The target is a cold-shock protein from Myxococcia.

Target sequence: MTPNELREGDRVAFTIGRSTFHARVIEDRGHIGVGGRQIVRIELLPDDDAGDEPRRFEMPPEDLTREQTAA

Starting antibody Fv, numbered sequentially along each chain: VH: QVQLVQSGAEVKKPGSSVKVSCKASGGTFKYYTYSWVRQAPGQGLEWMGGILLFLGRINYAQKFQGRVTITADESTSTAYMELSSLRSEDTAVYYCAREGNGFNYLAFWGQGTLVTVSS VL: DIQMTQSPSSLSASVGDRVTITCRASQSVKKDLNWYQQKPGKAPKLLIYAADKLQSGVPSRFSGSGSGTDFTLTISSLQPEDFATYYCQQSHYYTSTFGQGTKVEIK

Predicted starting complex, target first:
């Protein structure tokens, strides 16, 4: 249940297998996806595994869960 | 520094299959998209497909759907492209290339692998 | 798949000439258009990404422009090492397509 459009700056999460990854939307690519679906570019937030390597991916909002921003 | 080192040239018979490897160094293998691009003698570049292991994302050009299989092995940092049911028209140099970090341009290229399909 | 059409297919030019190569997409790719140079027997080399951004180590005589469907690669003053074939590539949405190439030859 994430029908709302994502915006640059939003915090999001997704899972791969048993692992949860946290990211920030760094670009709204617009509705360039199949059927006019929004596509966003995300950047993984730093964690113990991140190192200095940027990790950026294009994803549709249905693969992401919006998180509340840190206060 | 990123390096992509491909397997050696191959001579194949029509109807057979070929599997070309591409060993990557530099960066964390699973975070990057590895694409395969071929070039027949005297012809232009033809994108075949690409794989991004981290997201389990594999895409193929329509022309090759059904004949190409792209895989990768994180433990050896190696991408593979297998093309089946070979024909003489498949004679080409096959390149692997690493896409940019989330931006899909092909910044790093392997040396190419010549595959010759002859009777 | 999005089709990419380059013009011209070949051209002849002299050292010092300004060279312009165009690329047209069958539908909008916004700024997701990249340019490559290829010399005989060598792998392609990225010159321009995101329509107009110069790759590190590429001479400033190369520039790119355009968005949507129409894109241009310009070499402001052709050098001897610039005689090569040039390709555009769209990278808009998970898949990719190259133009057919433009061969730049010595006049």
């Amino acid at each position: 249940m994430t029908p709302n459009e994502l915006r640059e700056g939003d915090r999001v999460a997704f899972t791969i297998g048993r692992s949860t990854f946290h990211a920030r939307v760094i670009e709204d690519r617009g509705h360039i996806g199949v059927g006019g679906r929004q596509i966003v570019r995300i950047e993984l937030l730093p964690d113990d595994d991140a190192g200095d390597e940027p990790r950026r991916f294009e994803m549709p909002p249905e693969d992401l869960t919006r998180e509340q921003t840190a206060a | 520094q990123v390096q992509l080192v491909q397997s050696g040239a191959e001579v194949k018979k029509p109807g057979s299959s070929v599997k070309v490897s591409c060993k990557a160094s530099g960066g964390t293998f699973k975070y990057y998209t590895y694409s395969w691009v071929r070039q027949a003698p005297g012809q232009g570049l033809e994108w075949m497909g690409g794989i991004l292991l981290f997201l389990g994302r594999i895409n193929y050009a329509q022309k090759f759907q059904g004949r190409v299989t792209i895989t990768a092995d994180e433990s050896t940092s190696t991408a593979y492209m297998e093309l089946s049911s070979l024909r003489s028209e498949d004679t080409a140099v096959y390149y692997c290339a690493r896409e940019g970090n989330g931006f899909n341009y092909l910044a790093f290229w392997g040396q190419g692998t010549l595959v010759t399909v002859s009777s | 798949d999005i089709q990419m059409t380059q013009s011209p297919s070949s051209l002849s030019a002299s050292v010092g000439d300004r060279v312009t190569i165009t690329c047209r997409a069958s539908q909008s790719v916004k700024k997701d258009l990249n340019w490559y140079q290829q010399k005989p027997g060598k792998a392609p080399k990225l010159l321009i990404y995101a329509a107009d951004k110069l790759q590190s180590g590429v001479p400033s005589r190369f520039s790119g422009s355009g968005s949507g469907t129409d894109f241009t690669l310009t070499i402001s003053s052709l050098q001897p090492e610039d005689f090569a074939t040039y390709y555009c590539q769209q990278s808009h949405y998970y898949t990719s397509t190259f133009g057919q190439g433009t061969k730049v030859e010595i006049k």

All structures and changes in binding described here are predictions, not measurements.

## Trial 1

The substitutions are heavy-chain G27->Q + light-chain H92->L. The glycine grazes target E53, while the histidine rests on target I32 and hydrogen-bonds through its backbone to target R29. The pair scores above the starting design and becomes the current lead.

Leucine keeps the I32 contact without the hydrogen bond, and glutamine finds no steady partner. An aliphatic side chain may suit I32 better, though neither substitution is tested alone.

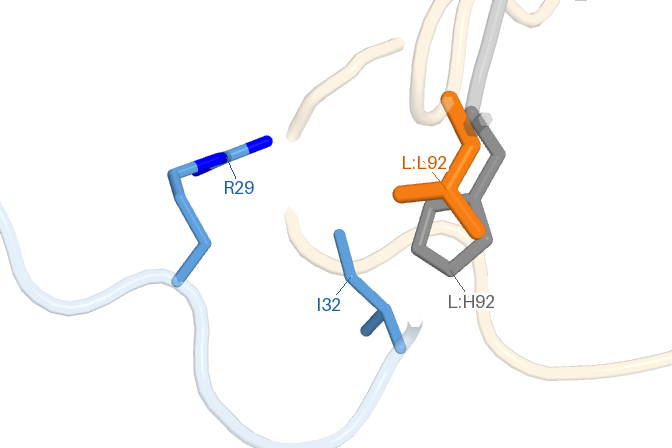
Light-chain H92->L near target R29 and I32, with the old side chain gray, the new one orange and target residues blue. Here and below, any dashes link polar atoms that lie close in one sampled model; the text follows the consensus of the predictions, so the two can differ.

## Trial 2

In heavy-chain L52->I + light-chain Y93->N, the original leucine touches target F57, and the tyrosine covers target G33, I39 and E58. The variant ranks lower than the current lead.

Isoleucine loses F57, and asparagine trades the ring's packing for a hydrogen bond to the backbone of target I32. Lost nonpolar contact at either site could be responsible.

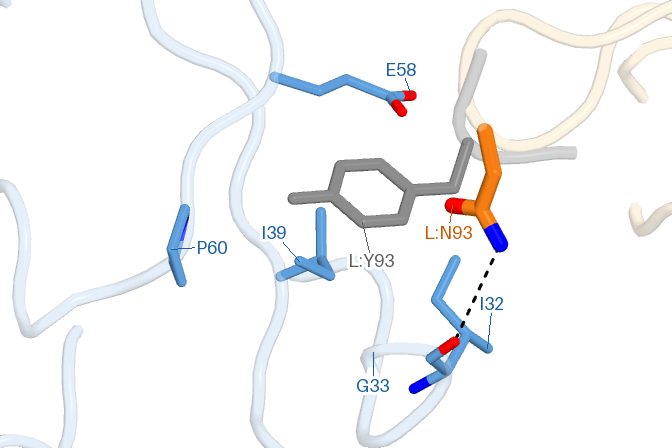
Light-chain Y93->N with target I32, G33, I39, E58 and P60.

## Trial 3

Heavy-chain Y31->A + N101->Y + G102->I alters two loops. The tyrosine meets target D49, R55 and F57, the asparagine lies against E53 and R56, and the glycine skims R41 and R56. The combination is expected to hurt.

Alanine retains only target R55, giving up packing and a hydrogen bond to D49. The new tyrosine adds target P54, apparently too little to compensate, and isoleucine makes scant contact.

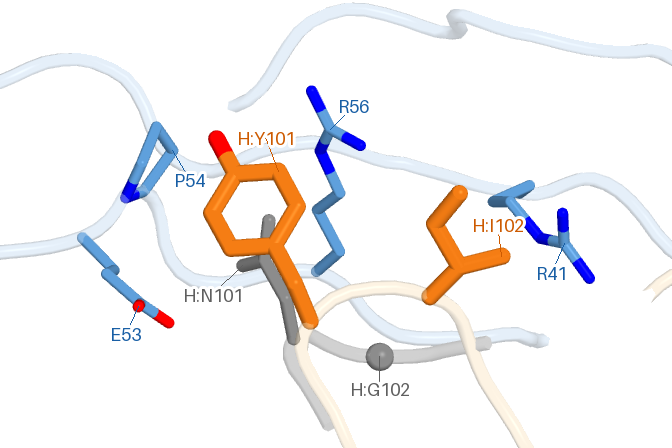
Heavy-chain N101->Y + G102->I with target R41, E53, P54 and R56.

## Trial 4

Heavy-chain F54->W + light-chain Y93->M changes a phenylalanine nestled among target F14, I16, F21 and F57, and the tyrosine over G33, I39 and E58. The variant scores far below the current lead.

Tryptophan keeps those neighbors and adds target L44, while methionine touches target I32 and I39. However, heavy-chain L55 loses target M59, and light-chain Y94 loses its hydrogen bond to target E58. The larger ring or the missing tyrosine may unsettle the surrounding fit.

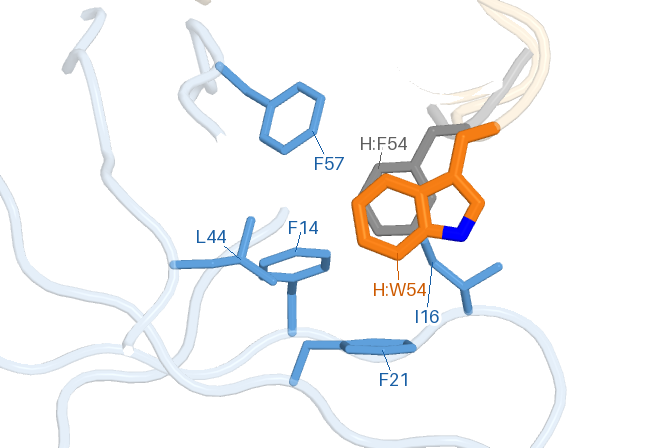
Heavy-chain F54->W among target F14, I16, F21, L44 and F57.

## Trial 5

Heavy-chain F54->D + light-chain L92->W replaces the same phenylalanine and the leucine on target I32. The pair comes out far behind in the prediction.

No reliable binding orientation emerges, so new contacts cannot be assigned. Burying a carboxylate among hydrophobic residues is probably costly, although the bulky tryptophan may contribute.

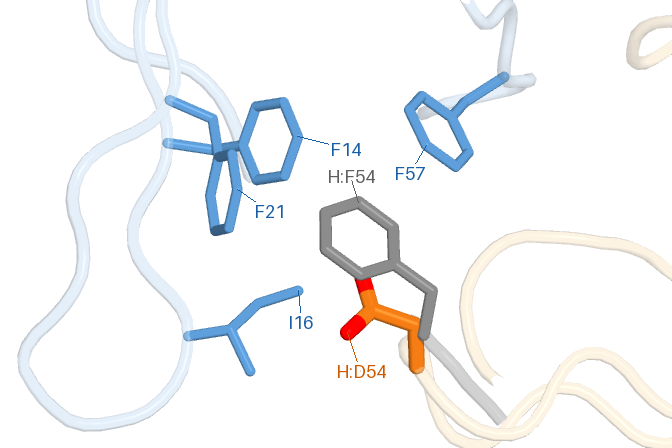
Heavy-chain F54->D with target F14, I16, F21 and F57.

## Trial 6

This trial combines heavy-chain L52->F + N101->H + light-chain Y94->I. The leucine contacts target F57, the asparagine contacts E53 and R56, and the tyrosine leans on E58 and hydrogen-bonds to its backbone. The design underperforms in silico.

Phenylalanine still reaches target F57, but histidine only brushes the surface and isoleucine disengages. Losing the tyrosine's reach and hydroxyl group is one plausible cause.

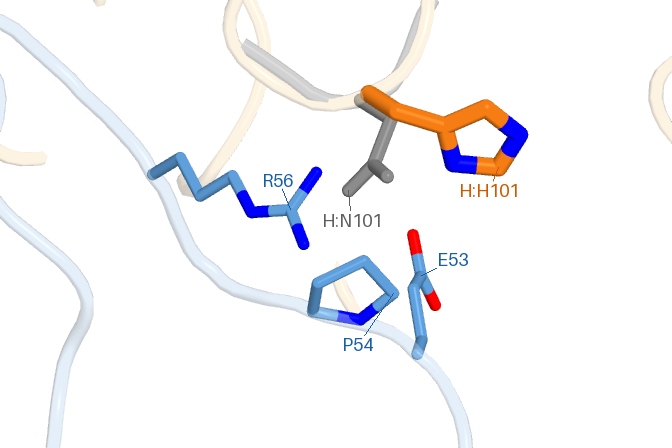
Heavy-chain N101->H near target E53, P54 and R56.

## Trial 7

Heavy-chain L55->I + F103->Y modifies a leucine spanning target F57 and M59 and a phenylalanine against target R41. The result ranks about level with the current lead, which is retained.

Isoleucine keeps only F57, while tyrosine holds R41 and adds target R56. These conservative changes may offset each other, or each may matter little.

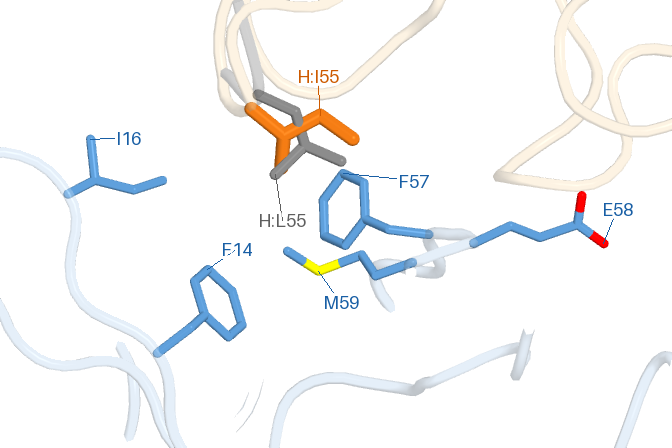
Heavy-chain L55->I with target F14, I16, F57, E58 and M59.

## Trial 8

Heavy-chain N101->Y + light-chain D32->W + Y94->T replaces the asparagine beside target E53 and R56, an aspartate salt-bridged to R29, and the tyrosine bonded to E58. Predicted binding hardly changes, and the current lead stays.

The new tyrosine meets target E53 and P54, tryptophan lies against R29, and threonine has no lasting contact. Two effects may balance the lost bonds: a negative charge disappears from beside target E58, and heavy-chain R98 gains a salt bridge to target E53.

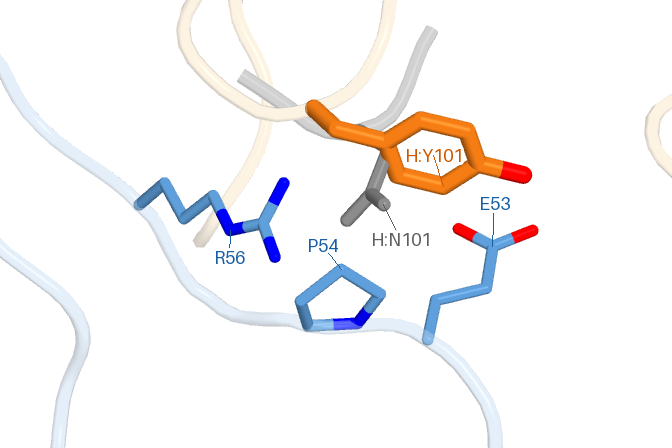
Heavy-chain N101->Y beside target E53, P54 and R56.

## Trial 9

Heavy-chain N101->K + F103->N + N104->A lies wholly in CDR-H3. The old residues respectively touch target E53 and R56, rest on R41, and graze E58. The variant scores about the same as the current lead and is not kept.

Lysine makes only glancing contact and alanine nothing steady, but the new asparagine hydrogen-bonds to target R41. A polar bond may substitute for aromatic packing against this arginine.

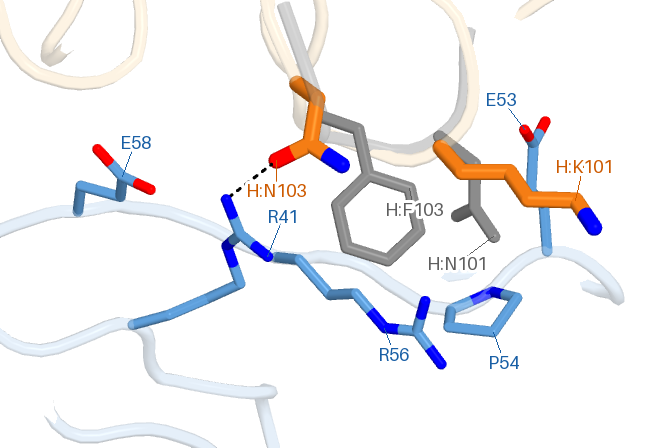
Heavy-chain N101->K + F103->N with target R41, E53, P54, R56 and E58.

## Trial 10

Heavy-chain Y34->F + N104->H exchanges a tyrosine with no steady target partner and the asparagine at the edge of target E58. The pair is expected neither to help nor to hurt, and is set aside.

Phenylalanine remains uninvolved, while histidine hydrogen-bonds to E58. Heavy-chain Y31 and Y32 lose some packing, which may cancel any benefit.

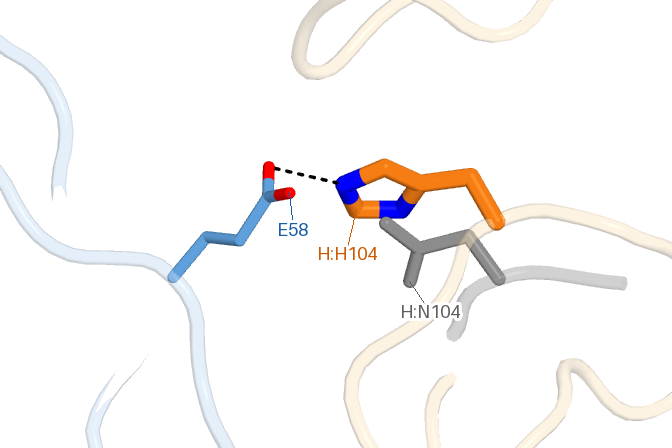
Heavy-chain N104->H beside target E58.

## Trial 11

Heavy-chain Y31->H + L52->K + light-chain Y93->L replaces the tyrosine on target D49, R55 and F57, the leucine on F57, and the tyrosine over G33, I39 and E58. The design ranks far lower than the current lead.

Histidine bonds to target R55 and the new leucine covers I32, G33 and I39, but lysine leaves F57. Light-chain Y94 also releases target E58. A charge at a nonpolar site and the loosened hold on E58 are both likely liabilities.

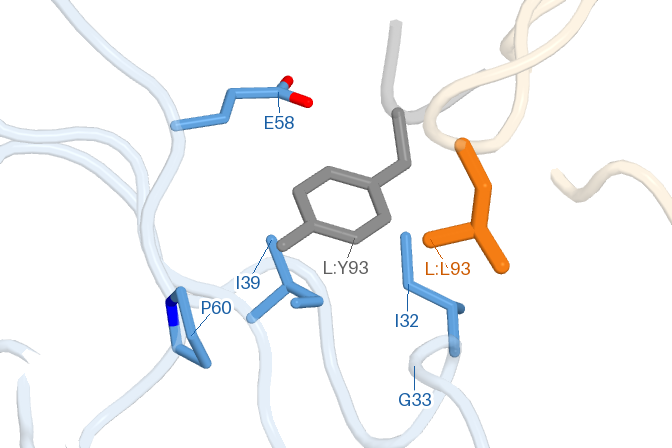
Light-chain Y93->L with target I32, G33, I39, E58 and P60.

## Trial 12

In heavy-chain Y32->V + light-chain D32->N, the original tyrosine contacts and hydrogen-bonds to target E53 and R55, and the aspartate pairs with target R29. The change is expected to hurt greatly.

The complex cannot be modelled with confidence. Because trial 8 tolerates losing the aspartate, suspicion falls on valine, which lacks tyrosine's reach and hydroxyl, but its effect is not isolated.

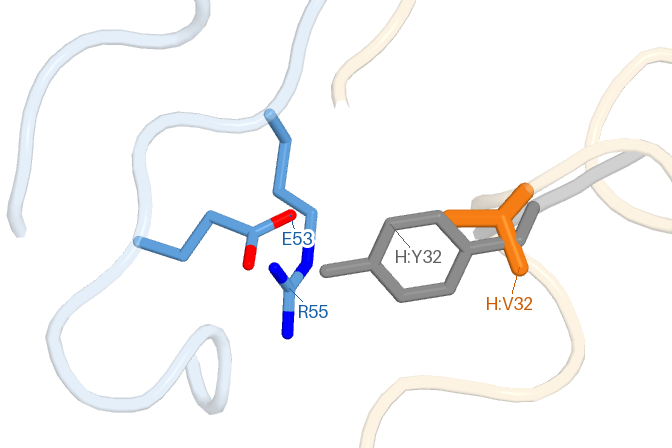
Heavy-chain Y32->V, laid onto the earlier design's pose, with target E53 and R55.

## Trial 13

Heavy-chain F54->P + light-chain Y93->I exchanges the rings at the target's F14 cluster and its G33 and I39 patch. The pair underperforms severely in silico.

The antibody's placement is uncertain, leaving no contacts to interpret. Removing both rings probably sacrifices much packing, and proline may also distort CDR-H2.

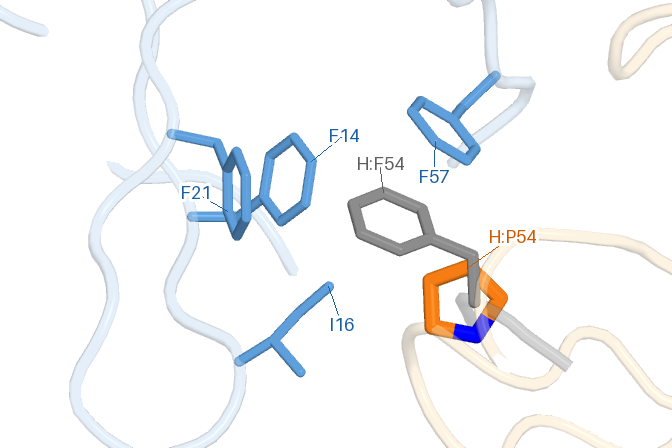
Heavy-chain F54->P with target F14, I16, F21 and F57.

## Trial 14

Heavy-chain L52->Y + light-chain Y94->W enlarges the leucine on target F57 and the tyrosine bonded to the backbone of target E58. This variant scores far below the current lead.

Both rings touch the same partners, but the E58 hydrogen bond disappears and heavy-chain Y32 loses target E53. The extra bulk may shift the interface enough to disturb another loop.

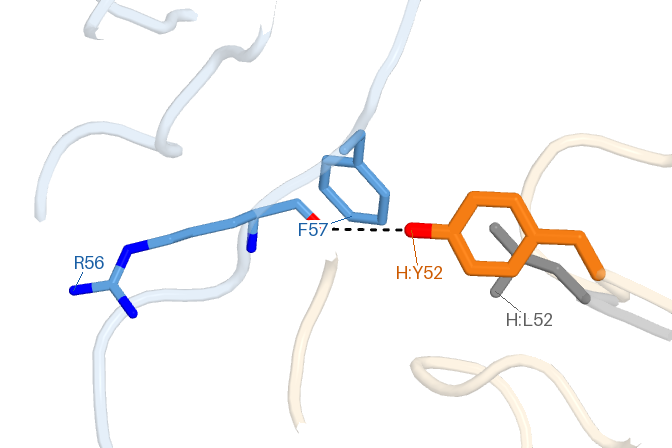
Heavy-chain L52->Y near target R56 and F57.

## Trial 15

Heavy-chain L52->V + light-chain Y93->G shrinks the leucine on target F57 and the tyrosine across G33, I39 and E58. In the prediction, it comes out far behind.

Valine still reaches F57, whereas glycine retains only a trace of contact with E58. The uncovered patch is the likelier cause, consistent with every trial that replaces this tyrosine.

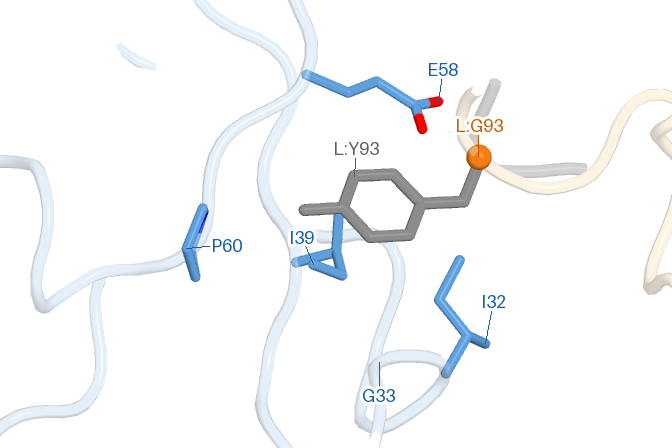
Light-chain Y93->G with target I32, G33, I39, E58 and P60.

## Trial 16

Heavy-chain Q27->G + G102->M + light-chain K53->N restores the starting residue at heavy-chain position 27. The glutamine and lysine have no steady target partners, and the outgoing glycine skims target R41 and R56. The variant ranks higher and becomes the current lead.

The restored glycine grazes target E53, methionine brushes R56, and asparagine stays clear, so direct contacts explain little. Elsewhere, heavy-chain T28 gains backbone and side-chain hydrogen bonds to target E53, and heavy-chain F54 reaches target L44. A resettling of the loops may account for the gain.

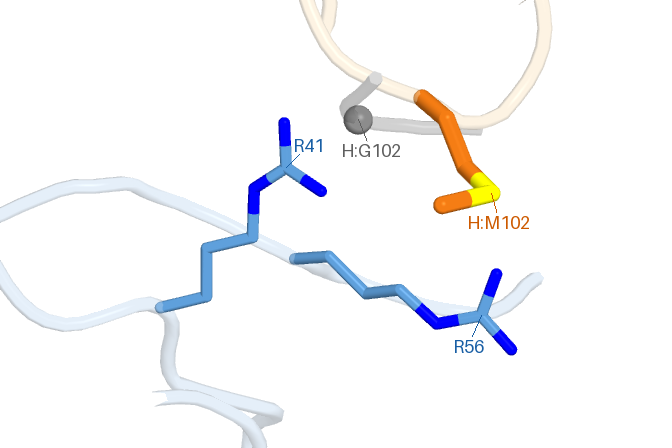
Heavy-chain G102->M near target R41 and R56.

## What the target favors

The best design comes from trial 16 and far outperforms the start in silico. It carries heavy-chain G102->M + light-chain H92->L + K53->N.

Final sequence: VH: QVQLVQSGAEVKKPGSSVKVSCKASGGTFKYYTYSWVRQAPGQGLEWMGGILLFLGRINYAQKFQGRVTITADESTSTAYMELSSLRSEDTAVYYCAREGNMFNYLAFWGQGTLVTVSS VL: DIQMTQSPSSLSASVGDRVTITCRASQSVKKDLNWYQQKPGKAPKLLIYAADNLQSGVPSRFSGSGSGTDFTLTISSLQPEDFATYYCQQSLYYTSTFGQGTKVEIK

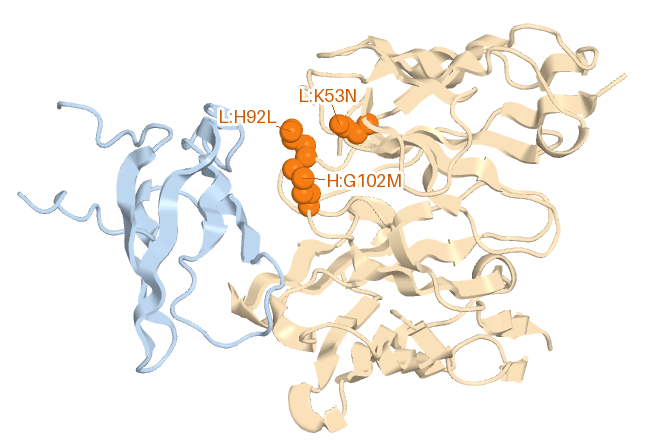
The final complex, with the target pale blue, the binder pale orange and side chains that differ from the start as orange spheres.

Because substitutions come in groups, preferences at single positions remain inferences. The predictions favor a closely fitted hydrophobic center: heavy-chain F54 among target F14, I16, F21, L44 and F57, supported by heavy-chain L52 and an aliphatic residue at heavy-chain position 55.

Around it, they favor tyrosines, which offer both broad surfaces and hydrogen bonds. Heavy-chain Y31 and Y32 engage target R55 and E53, light-chain Y93 covers target G33 and I39, and light-chain Y94 reaches the backbone of target E58. Light-chain L92 suits target I32, and light-chain D32 pairs with target R29 and R41, though it appears replaceable. Heavy-chain positions 101 to 104 accept more variety.

The predictions argue against adding charge or changing size at heavy-chain positions 52 and 54, and against removing the surrounding tyrosines, especially light-chain Y93. An added hydrogen bond does not necessarily improve predicted binding when packing is lost with it.